Researcher: The target is a bacterial anti-sigma factor antagonist: MEIITREQNSLQIISLKGRLDASTAPQLQTNFEGNIVLGNRFFILNCQGVDYVSSGGLRVLLIMTKKVRALAGGLVLSNLHPFVEDLLTMAGFNKVIPTVASEEEAINLLTKGETK

The starting binder is an antibody Fv: VH: DVQLQESGPSLVKPSQTLSLTCSVTGDSISREFLSWIRKFPGNRLEYMGFVSFDGSTIYNPSLKSRISITRDTSKNQYYLDLNSVTTEDTATYYCANFLLDYWGQGTLVTVSA VL: DIVLTQSPATLSVTPGNSVSLSCRASQSISSGLHWYQQKSHESPRLLIKYASQSVSGIPSRFSGSGSGTDFTLSINSVETEDFGMYFCQQDENIVLTFGGGTKLEIK

Structure prediction before any mutation:
């Protein structure tokens, strides 16, 4: 899995390409934990390049969500493929992680209010 | 650390509803995604499903309309209901976290007339 | 559904010898394979996660390898407390599945 991280206005924008599964989830978690150590608390996970999420991948999303909540930060998912969005909805993740259609919407959500 | 403990009746009659409770203690965690698993005589393990933070559920299709997993966040308790049981539902029932990193002790439920 | 096939079903070993347990998936699960030990009257205990990653508190004689469809749990120099059931489990799909288990018993 390819992970590209950039910063915009203290938001960490993590763009993913490939599968989010047990073989790739540790990469994402390591990137996230490094950001936490650096003091970052607001994250956008751009999922435009994500073509599959396994239950092992959902575990990393749950870890990230719990961590940002404990730190009064925020996590937003953007650009989900319909089948990934359906999985998240079925598993109840859509009610604990905000999802939006675009990266621009995610930026607006995190900069306009004290969101999750 | 988090601890999980199953409780409920050890004997259930056919056609009745099997009802179990999983109590979560340790780190006042009211936000677990909690899973139920059972082990049949003969050592076969079956994943039954989970309940999310907000009460959304995923069930093993093999259990379809017979299963209900619910929670009471004020009590840190999670519940398994399995309707219309038969002797084939005799098993040891476990609760565990979302992806089974840690498990309760298990409780044996026998379904017998 | 992803079927996990464990072999052998029973493995008899003299303490001090090393063994390997096999788990094969019906389709690729990448590294989404985890190993559990279950002793009599106990709940399952996670030994190896993500095919090959160690778990805190587990003796170093346990190791895992493999990816895709073929996975191995290795126990170097088996000790008497290691006898019991061993299960593999996949998390590639939302509905988790387990292998049928391997019983490790004293020869």
């Amino acid at each position: 899995m390819e992970i590209i991280t950039r910063e915009q206005n203290s938001l960490q924008i993590i763009s993913l390409k490939g599968r989010l599964d047990a073989s790739t989830a540790p990469q994402l978690q390591t990137n996230f934990e490094g950001n936490i150590v650096l003091g970052n608390r607001f994250f956008i996970l751009n999922c435009q390049g994500v073509d599959y999420v396994s239950s092992g991948g959902l575990r990393v999303l749950l870890i990230m969500t719990k961590k940002v909540r404990a730190l009064a930060g925020g996590l937003v998912l953007s650009n989900l493929h319909p089948f990934v969005e359906d999985l998240l909805t079925m598993a109840g993740f859509n009610k604990v992680i905000p999802t939006v259609a675009s990266e621009e919407e995610a930026i607006n959500l995190l900069t306009k209010g004290e969101t999750k | 650390d988090v601890q999980l403990q199953e409780s409920g009746p050890s004997l259930v009659k056919p056609s009745q509803t099997l009802s179990l409770t999983c109590s979560v203690t340790g780190d006042s965690i009211s936000r677990e995604f909690l899973s139920w698993i059972r082990k049949f005589p003969g050592n076969r393990l079956e994943y039954m499903g989970f309940v999310s933070f907000d009460g959304s559920t995923i069930y093993n299709p093999s259990l379809k309309s017979r299963i209900s997993i619910t929670r009471d966040t004020s009590k840190n308790q999670y519940y398994l209901d399995l309707n219309s049981v038969t002797t084939e539902d005799t098993a040891t029932y476990y609760c565990a976290n979302f992806l089974l990193d840690y498990w309760g002790q298990g409780t044996l439920v026998t379904v017998s007339a | 559904d992803i079927v996990l096939t464990q072999s052998p079903a029973t493995l008899s070993v003299t303490p001090g010898n090393s063994v390997s347990l096999s788990c094969r998936a019906s389709q690729s699960i990448s590294s989404g394979l985890h190993w559990y030990q279950q002793k009599s009257h106990e709940s399952p205990r996670l030994l190896i996660k993500y095919a090959s990653q160690s778990v805190s508190g587990i003796p170093s004689r346990f190791s895992g390898s493999g990816s895709g469809t073929d996975f191995t749990l290795s126990i170097n120099s088996v000790e008497t407390e290691d006898f019991g059931m061993y299960f593999c489990q996949q998390d590639e799909n939302i509905v988790l599945t387990f292998g049928g288990g391997t019983k490790l018993e004293i020869k």

Where do they meet?

Modeller: All structures and binding effects here are computed, not measured. HC and LC mark the binder's heavy and light chains, each numbered sequentially; unprefixed residues are the target's.

HC Phe33 and HC Phe98 cover a hydrophobic helical patch around Leu62 and Phe93, while HC Ile58 rests on Met90 and Ala91. CDR-L3 hydrogen-bonds to Ser55 and Gly56. Salt bridges join HC Glu32 to Lys66, HC Asp54 to Lys95, HC Asp101 to Arg59, and LC Glu92 to Arg19.

Researcher: What does HC L99N/LC S30T do?

Modeller: It is predicted to impair binding severely. Originally, HC Leu99 lies against Ser55 and Arg59, and LC Ser30 hydrogen-bonds to Asp21. The mutant cannot be placed reliably, so its contacts offer no explanation.

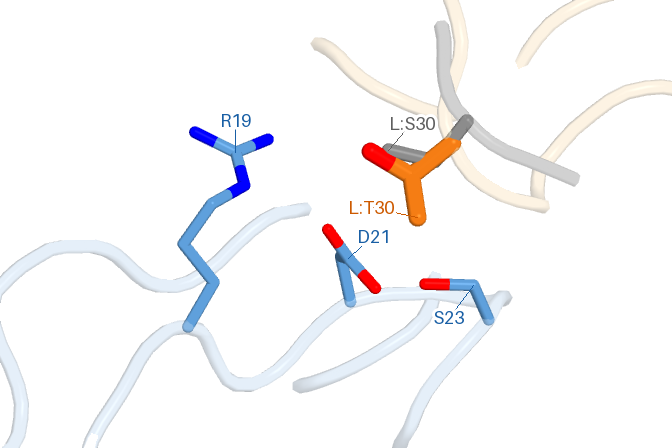
LC S30T overlaid on the earlier pose near Arg19, Asp21 and Ser23, with the old side chain gray, the new orange and target residues blue. Only one of the repeated predictions is pictured each time, with dashes for its possible hydrogen bonds; a bond that most other predictions lack is treated as absent in the text.

Researcher: And HC F53P/L99N?

Modeller: Predicted affinity rises, making this the running best. In CDR-H2, proline keeps phenylalanine's contact with Val96 but leaves Leu62. In CDR-H3, asparagine keeps Arg59 but leaves Ser55. Arg59 switches its salt bridge from HC Asp101 to LC Asp91, while LC hydrogen bonds to Asp21 and Ser55 disappear. Neither swap can be credited alone.

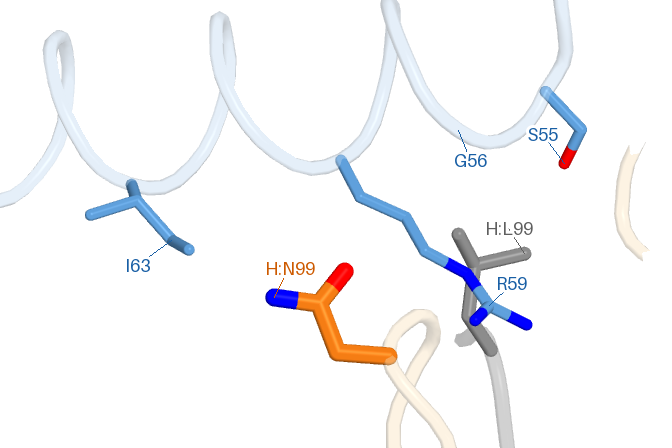
HC L99N beside Ser55, Gly56, Arg59 and Ile63.

Researcher: What about adding HC F33Y?

Modeller: That mutant is far inferior by the score. The CDR-H1 phenylalanine nestles against Leu62, Gly92, Phe93 and Val96. Tyrosine retains most of that and hydrogen-bonds to the backbone of Ala91, Gly92 and Phe93, but HC Phe98 loses Leu58. The new bonds may not repay the cost of burying a hydroxyl.

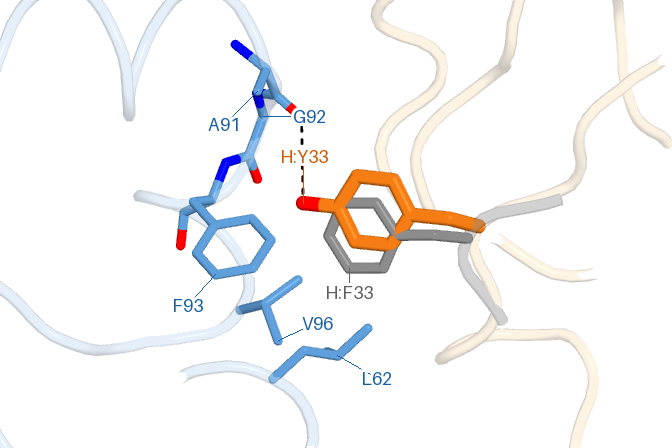
HC F33Y among Leu62, Ala91, Gly92, Phe93 and Val96.

Researcher: How does HC L100E fare?

Modeller: It is expected to reduce affinity. This CDR-H3 leucine only grazes Arg59, whereas glutamate forms a salt bridge with it. Stripping water from the charge may cost more than the pairing returns here.

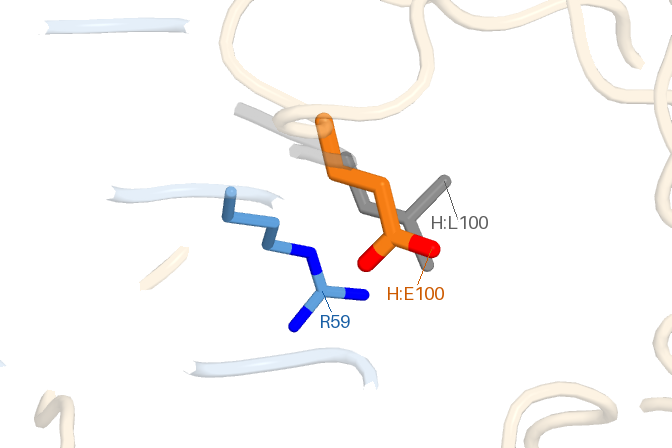
HC L100E beside Arg59.

Researcher: And HC S56N/LC N93S?

Modeller: This mutant is predicted to bind more tightly and becomes the running best. HC Ser56 merely skims the target; the longer asparagine hydrogen-bonds to Thr89's backbone and rests against Gly92. LC position 93 hardly meets Ser55 with either side chain. The contacts suggest the HC swap matters more, but it is not isolated.

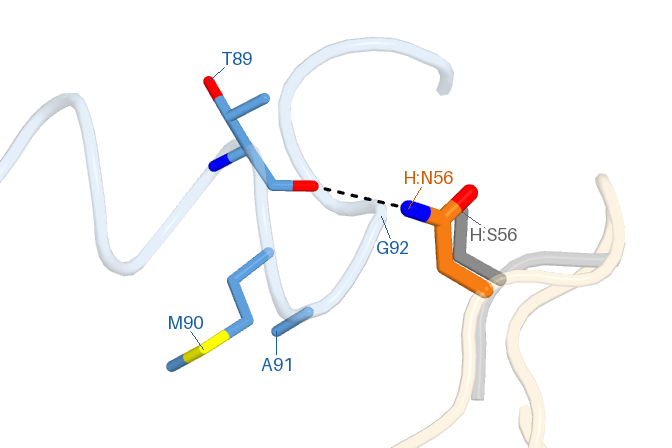
HC S56N near Thr89, Met90, Ala91 and Gly92.

Researcher: What happens with HC N56D/LC E92Y?

Modeller: Predicted affinity falls sharply, and no dependable pose emerges. Aspartate's side chain cannot donate a hydrogen bond to Thr89's backbone, and tyrosine cannot replace LC Glu92's salt bridge with Arg19. Either could plausibly contribute.

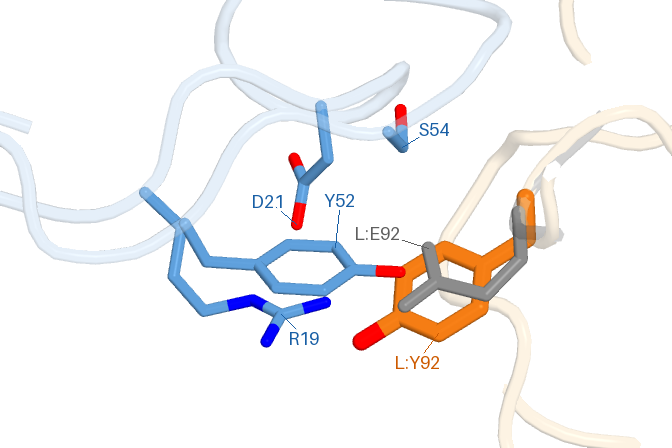
LC E92Y overlaid on the earlier pose near Arg19, Asp21 and Tyr52.

Researcher: How about HC T57I/LC Y50R?

Modeller: The pair is predicted to impair binding. HC position 57 only brushes Met90 either way, and the CDR-L2 arginine meets Ala22 and Pro26 as tyrosine does. HC Phe33 loses Gly92, but the contacts give no clear explanation.

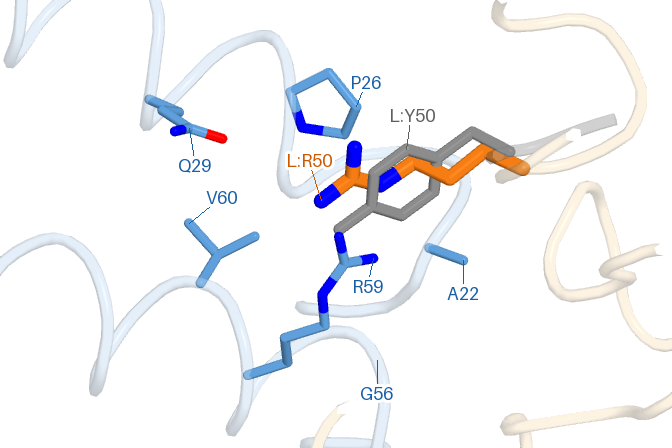
LC Y50R near Ala22, Pro26 and Arg59.

Researcher: And HC S52L/LC D91N?

Modeller: It is predicted to bind far more weakly. In the running best, HC Ser52 sits against Gly92, and LC Asp91 holds Ser55, Gly56 and Arg59. The mutant's placement is uncertain, but leucine might crowd Gly92, and neutral asparagine would forfeit the Arg59 salt bridge.

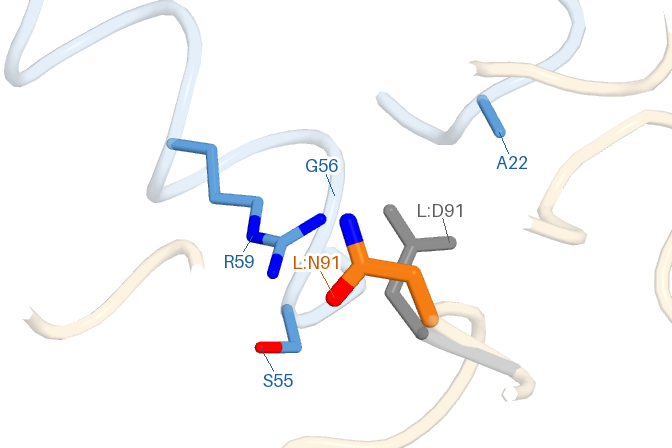
LC D91N overlaid on the earlier pose near Ser55, Gly56 and Arg59.

Researcher: What does HC F50Q/F98I do?

Modeller: It is expected to reduce affinity greatly. Glutamine trades HC Phe50's packing against Ala91 for a hydrogen bond to Arg59. Isoleucine keeps HC Phe98's contacts with Arg59 and Phe93 but loses Leu58 and Leu62. The bond to Thr89 also goes. Removing both rings probably leaves the hydrophobic surface poorly covered.

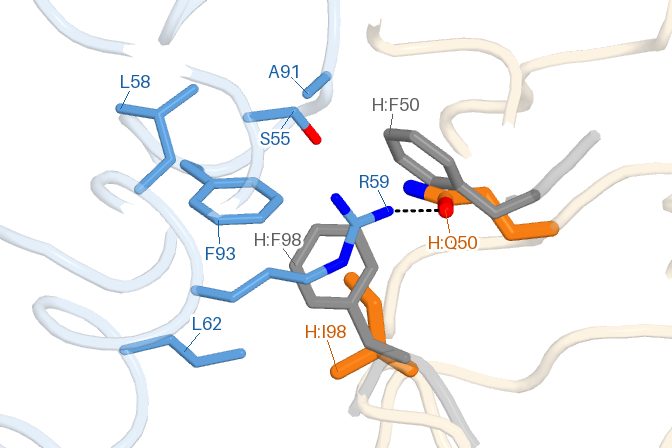
HC F50Q/F98I among Leu58, Arg59, Leu62, Ala91 and Phe93.

Researcher: And LC Q89E?

Modeller: This swap is predicted to improve binding and joins the running best. The CDR-L3 glutamine scarcely reaches Arg59, while the similarly sized glutamate forms a salt bridge with it, alongside LC Asp91. LC Ser93 and LC Ile94 also gain backbone hydrogen bonds to Ser55. The contrast with HC L100E suggests that an acid's placement around Arg59 matters.

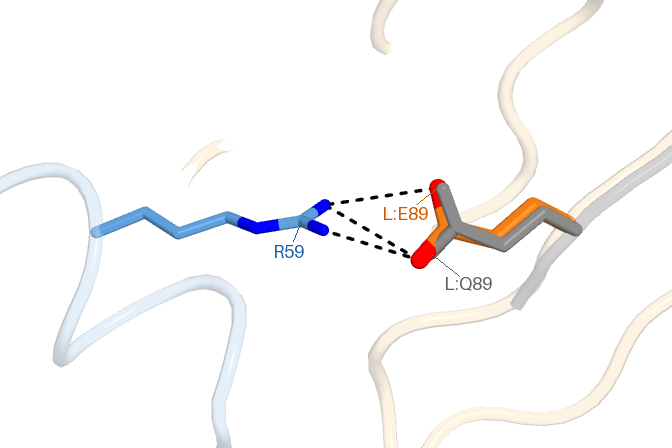
LC Q89E beside Arg59.

Researcher: What about HC F33Y/N99L?

Modeller: Predicted affinity falls steeply. The restored leucine keeps Arg59 and adds Ile63. Tyrosine again bonds to the target backbone, but gives up packing against Gly92 and Val96. Its earlier result makes tyrosine the likelier cause.

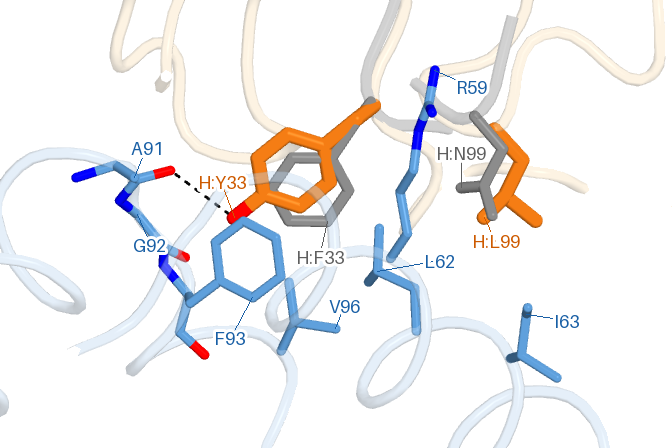
HC F33Y/N99L near Arg59, Ile63, Gly92 and Val96.

Researcher: How does LC D91H fare?

Modeller: By the score, it is far inferior. Histidine still touches Arg59 and keeps the backbone bond to Gly56, but loses the one to Ser55. Both Arg59 salt bridges vanish, including that from LC Glu89, so the small aspartate appears to organize this network.

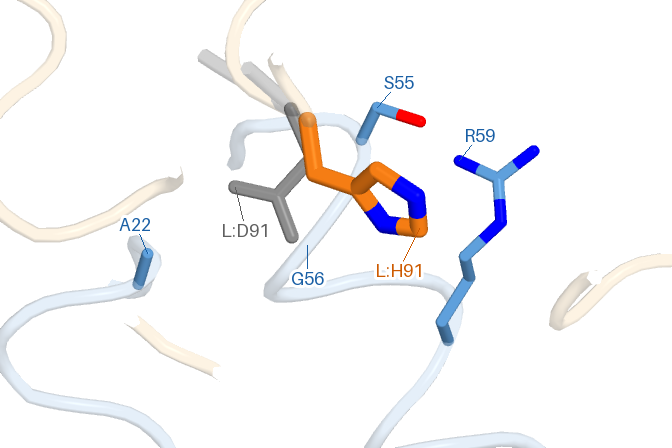
LC D91H near Ala22, Ser55, Gly56 and Arg59.

Researcher: And HC F33T/LC Y50E?

Modeller: That mutant is predicted to bind much more weakly. Threonine retains only Phe93 from HC Phe33's patch, and glutamate keeps Pro26 but loses Ala22. Smaller, polar side chains seem unable to replace the rings' broad packing, though their separate effects are unknown.

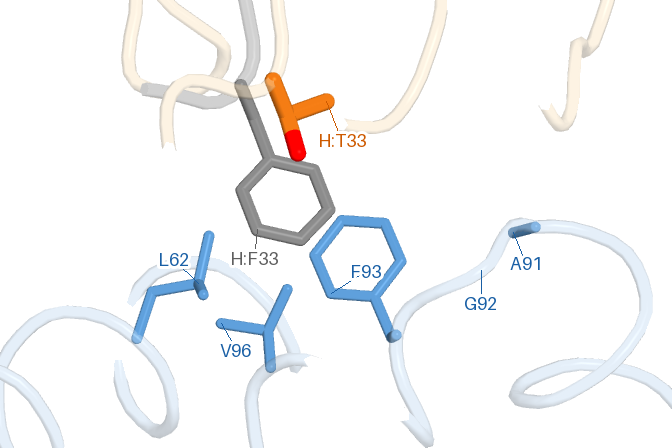
HC F33T among Leu62, Gly92, Phe93 and Val96.

Researcher: What does LC L96M do?

Modeller: Predicted affinity is essentially unchanged, so the running best keeps leucine. Methionine settles against Ser55 and Arg59, which the CDR-L3 leucine only grazes. Extra contact need not bring a gain.

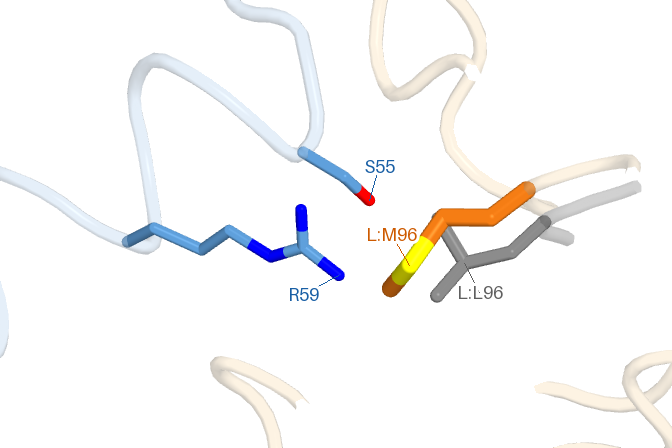
LC L96M beside Ser55 and Arg59.

Researcher: And HC I58G?

Modeller: It is expected to reduce affinity substantially. The CDR-H2 isoleucine covers Met90 and Ala91, while glycine makes no lasting contact. Lost hydrophobic packing is the likely reason, perhaps with added backbone flexibility.

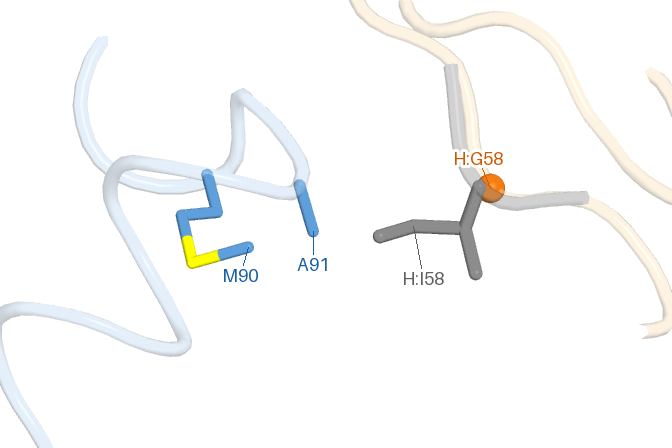
HC I58G beside Met90 and Ala91.

Researcher: What about HC F33Y alone on this running best?

Modeller: It is again predicted to impair binding. Tyrosine hydrogen-bonds to the backbone of Ala91 and Gly92 but loses packing against Gly92 and Val96, as do HC Ser52 and HC Pro53, respectively. The hydroxyl seems to disturb a close fit.

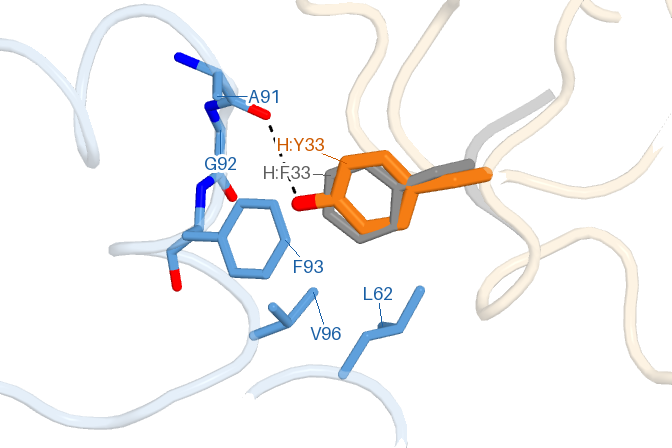
HC F33Y near Ala91, Gly92, Phe93 and Val96.

Researcher: Which design is best overall?

Modeller: The one carrying HC F53P/S56N/L99N and LC Q89E/N93S. It is far superior to the start by the score, with a confidently modelled interface: VH: DVQLQESGPSLVKPSQTLSLTCSVTGDSISREFLSWIRKFPGNRLEYMGFVSPDGNTIYNPSLKSRISITRDTSKNQYYLDLNSVTTEDTATYYCANFNLDYWGQGTLVTVSA VL: DIVLTQSPATLSVTPGNSVSLSCRASQSISSGLHWYQQKSHESPRLLIKYASQSVSGIPSRFSGSGSGTDFTLSINSVETEDFGMYFCEQDESIVLTFGGGTKLEIK

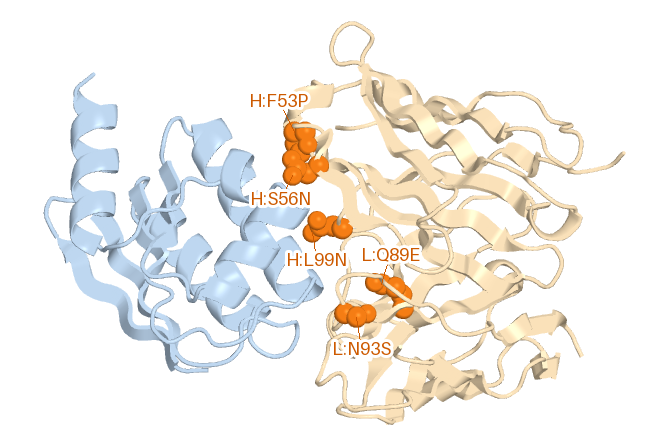
The final complex, with the target pale blue, the binder pale orange and side chains that differ from the start as orange spheres.

Researcher: What does this target want from a binder?

Modeller: The predictions favor hydrophobic cover: HC Phe33 on Leu62, Phe93 and Val96, and HC Ile58 on Met90 and Ala91. They also favor acids at LC 89 and LC 91 around Arg59, with CDR-L3 backbone bonds to Ser55 and Gly56. Paired swaps suggest, less firmly, keeping rings at HC 50, HC 98 and LC 50, a small residue at HC 52, asparagine at HC 56 and glutamate at LC 92.

They disfavor tyrosine or threonine at HC 33, glycine at HC 58, glutamate at HC 100 and replacing LC Asp91. New polar contacts look most promising where they leave the hydrophobic packing intact.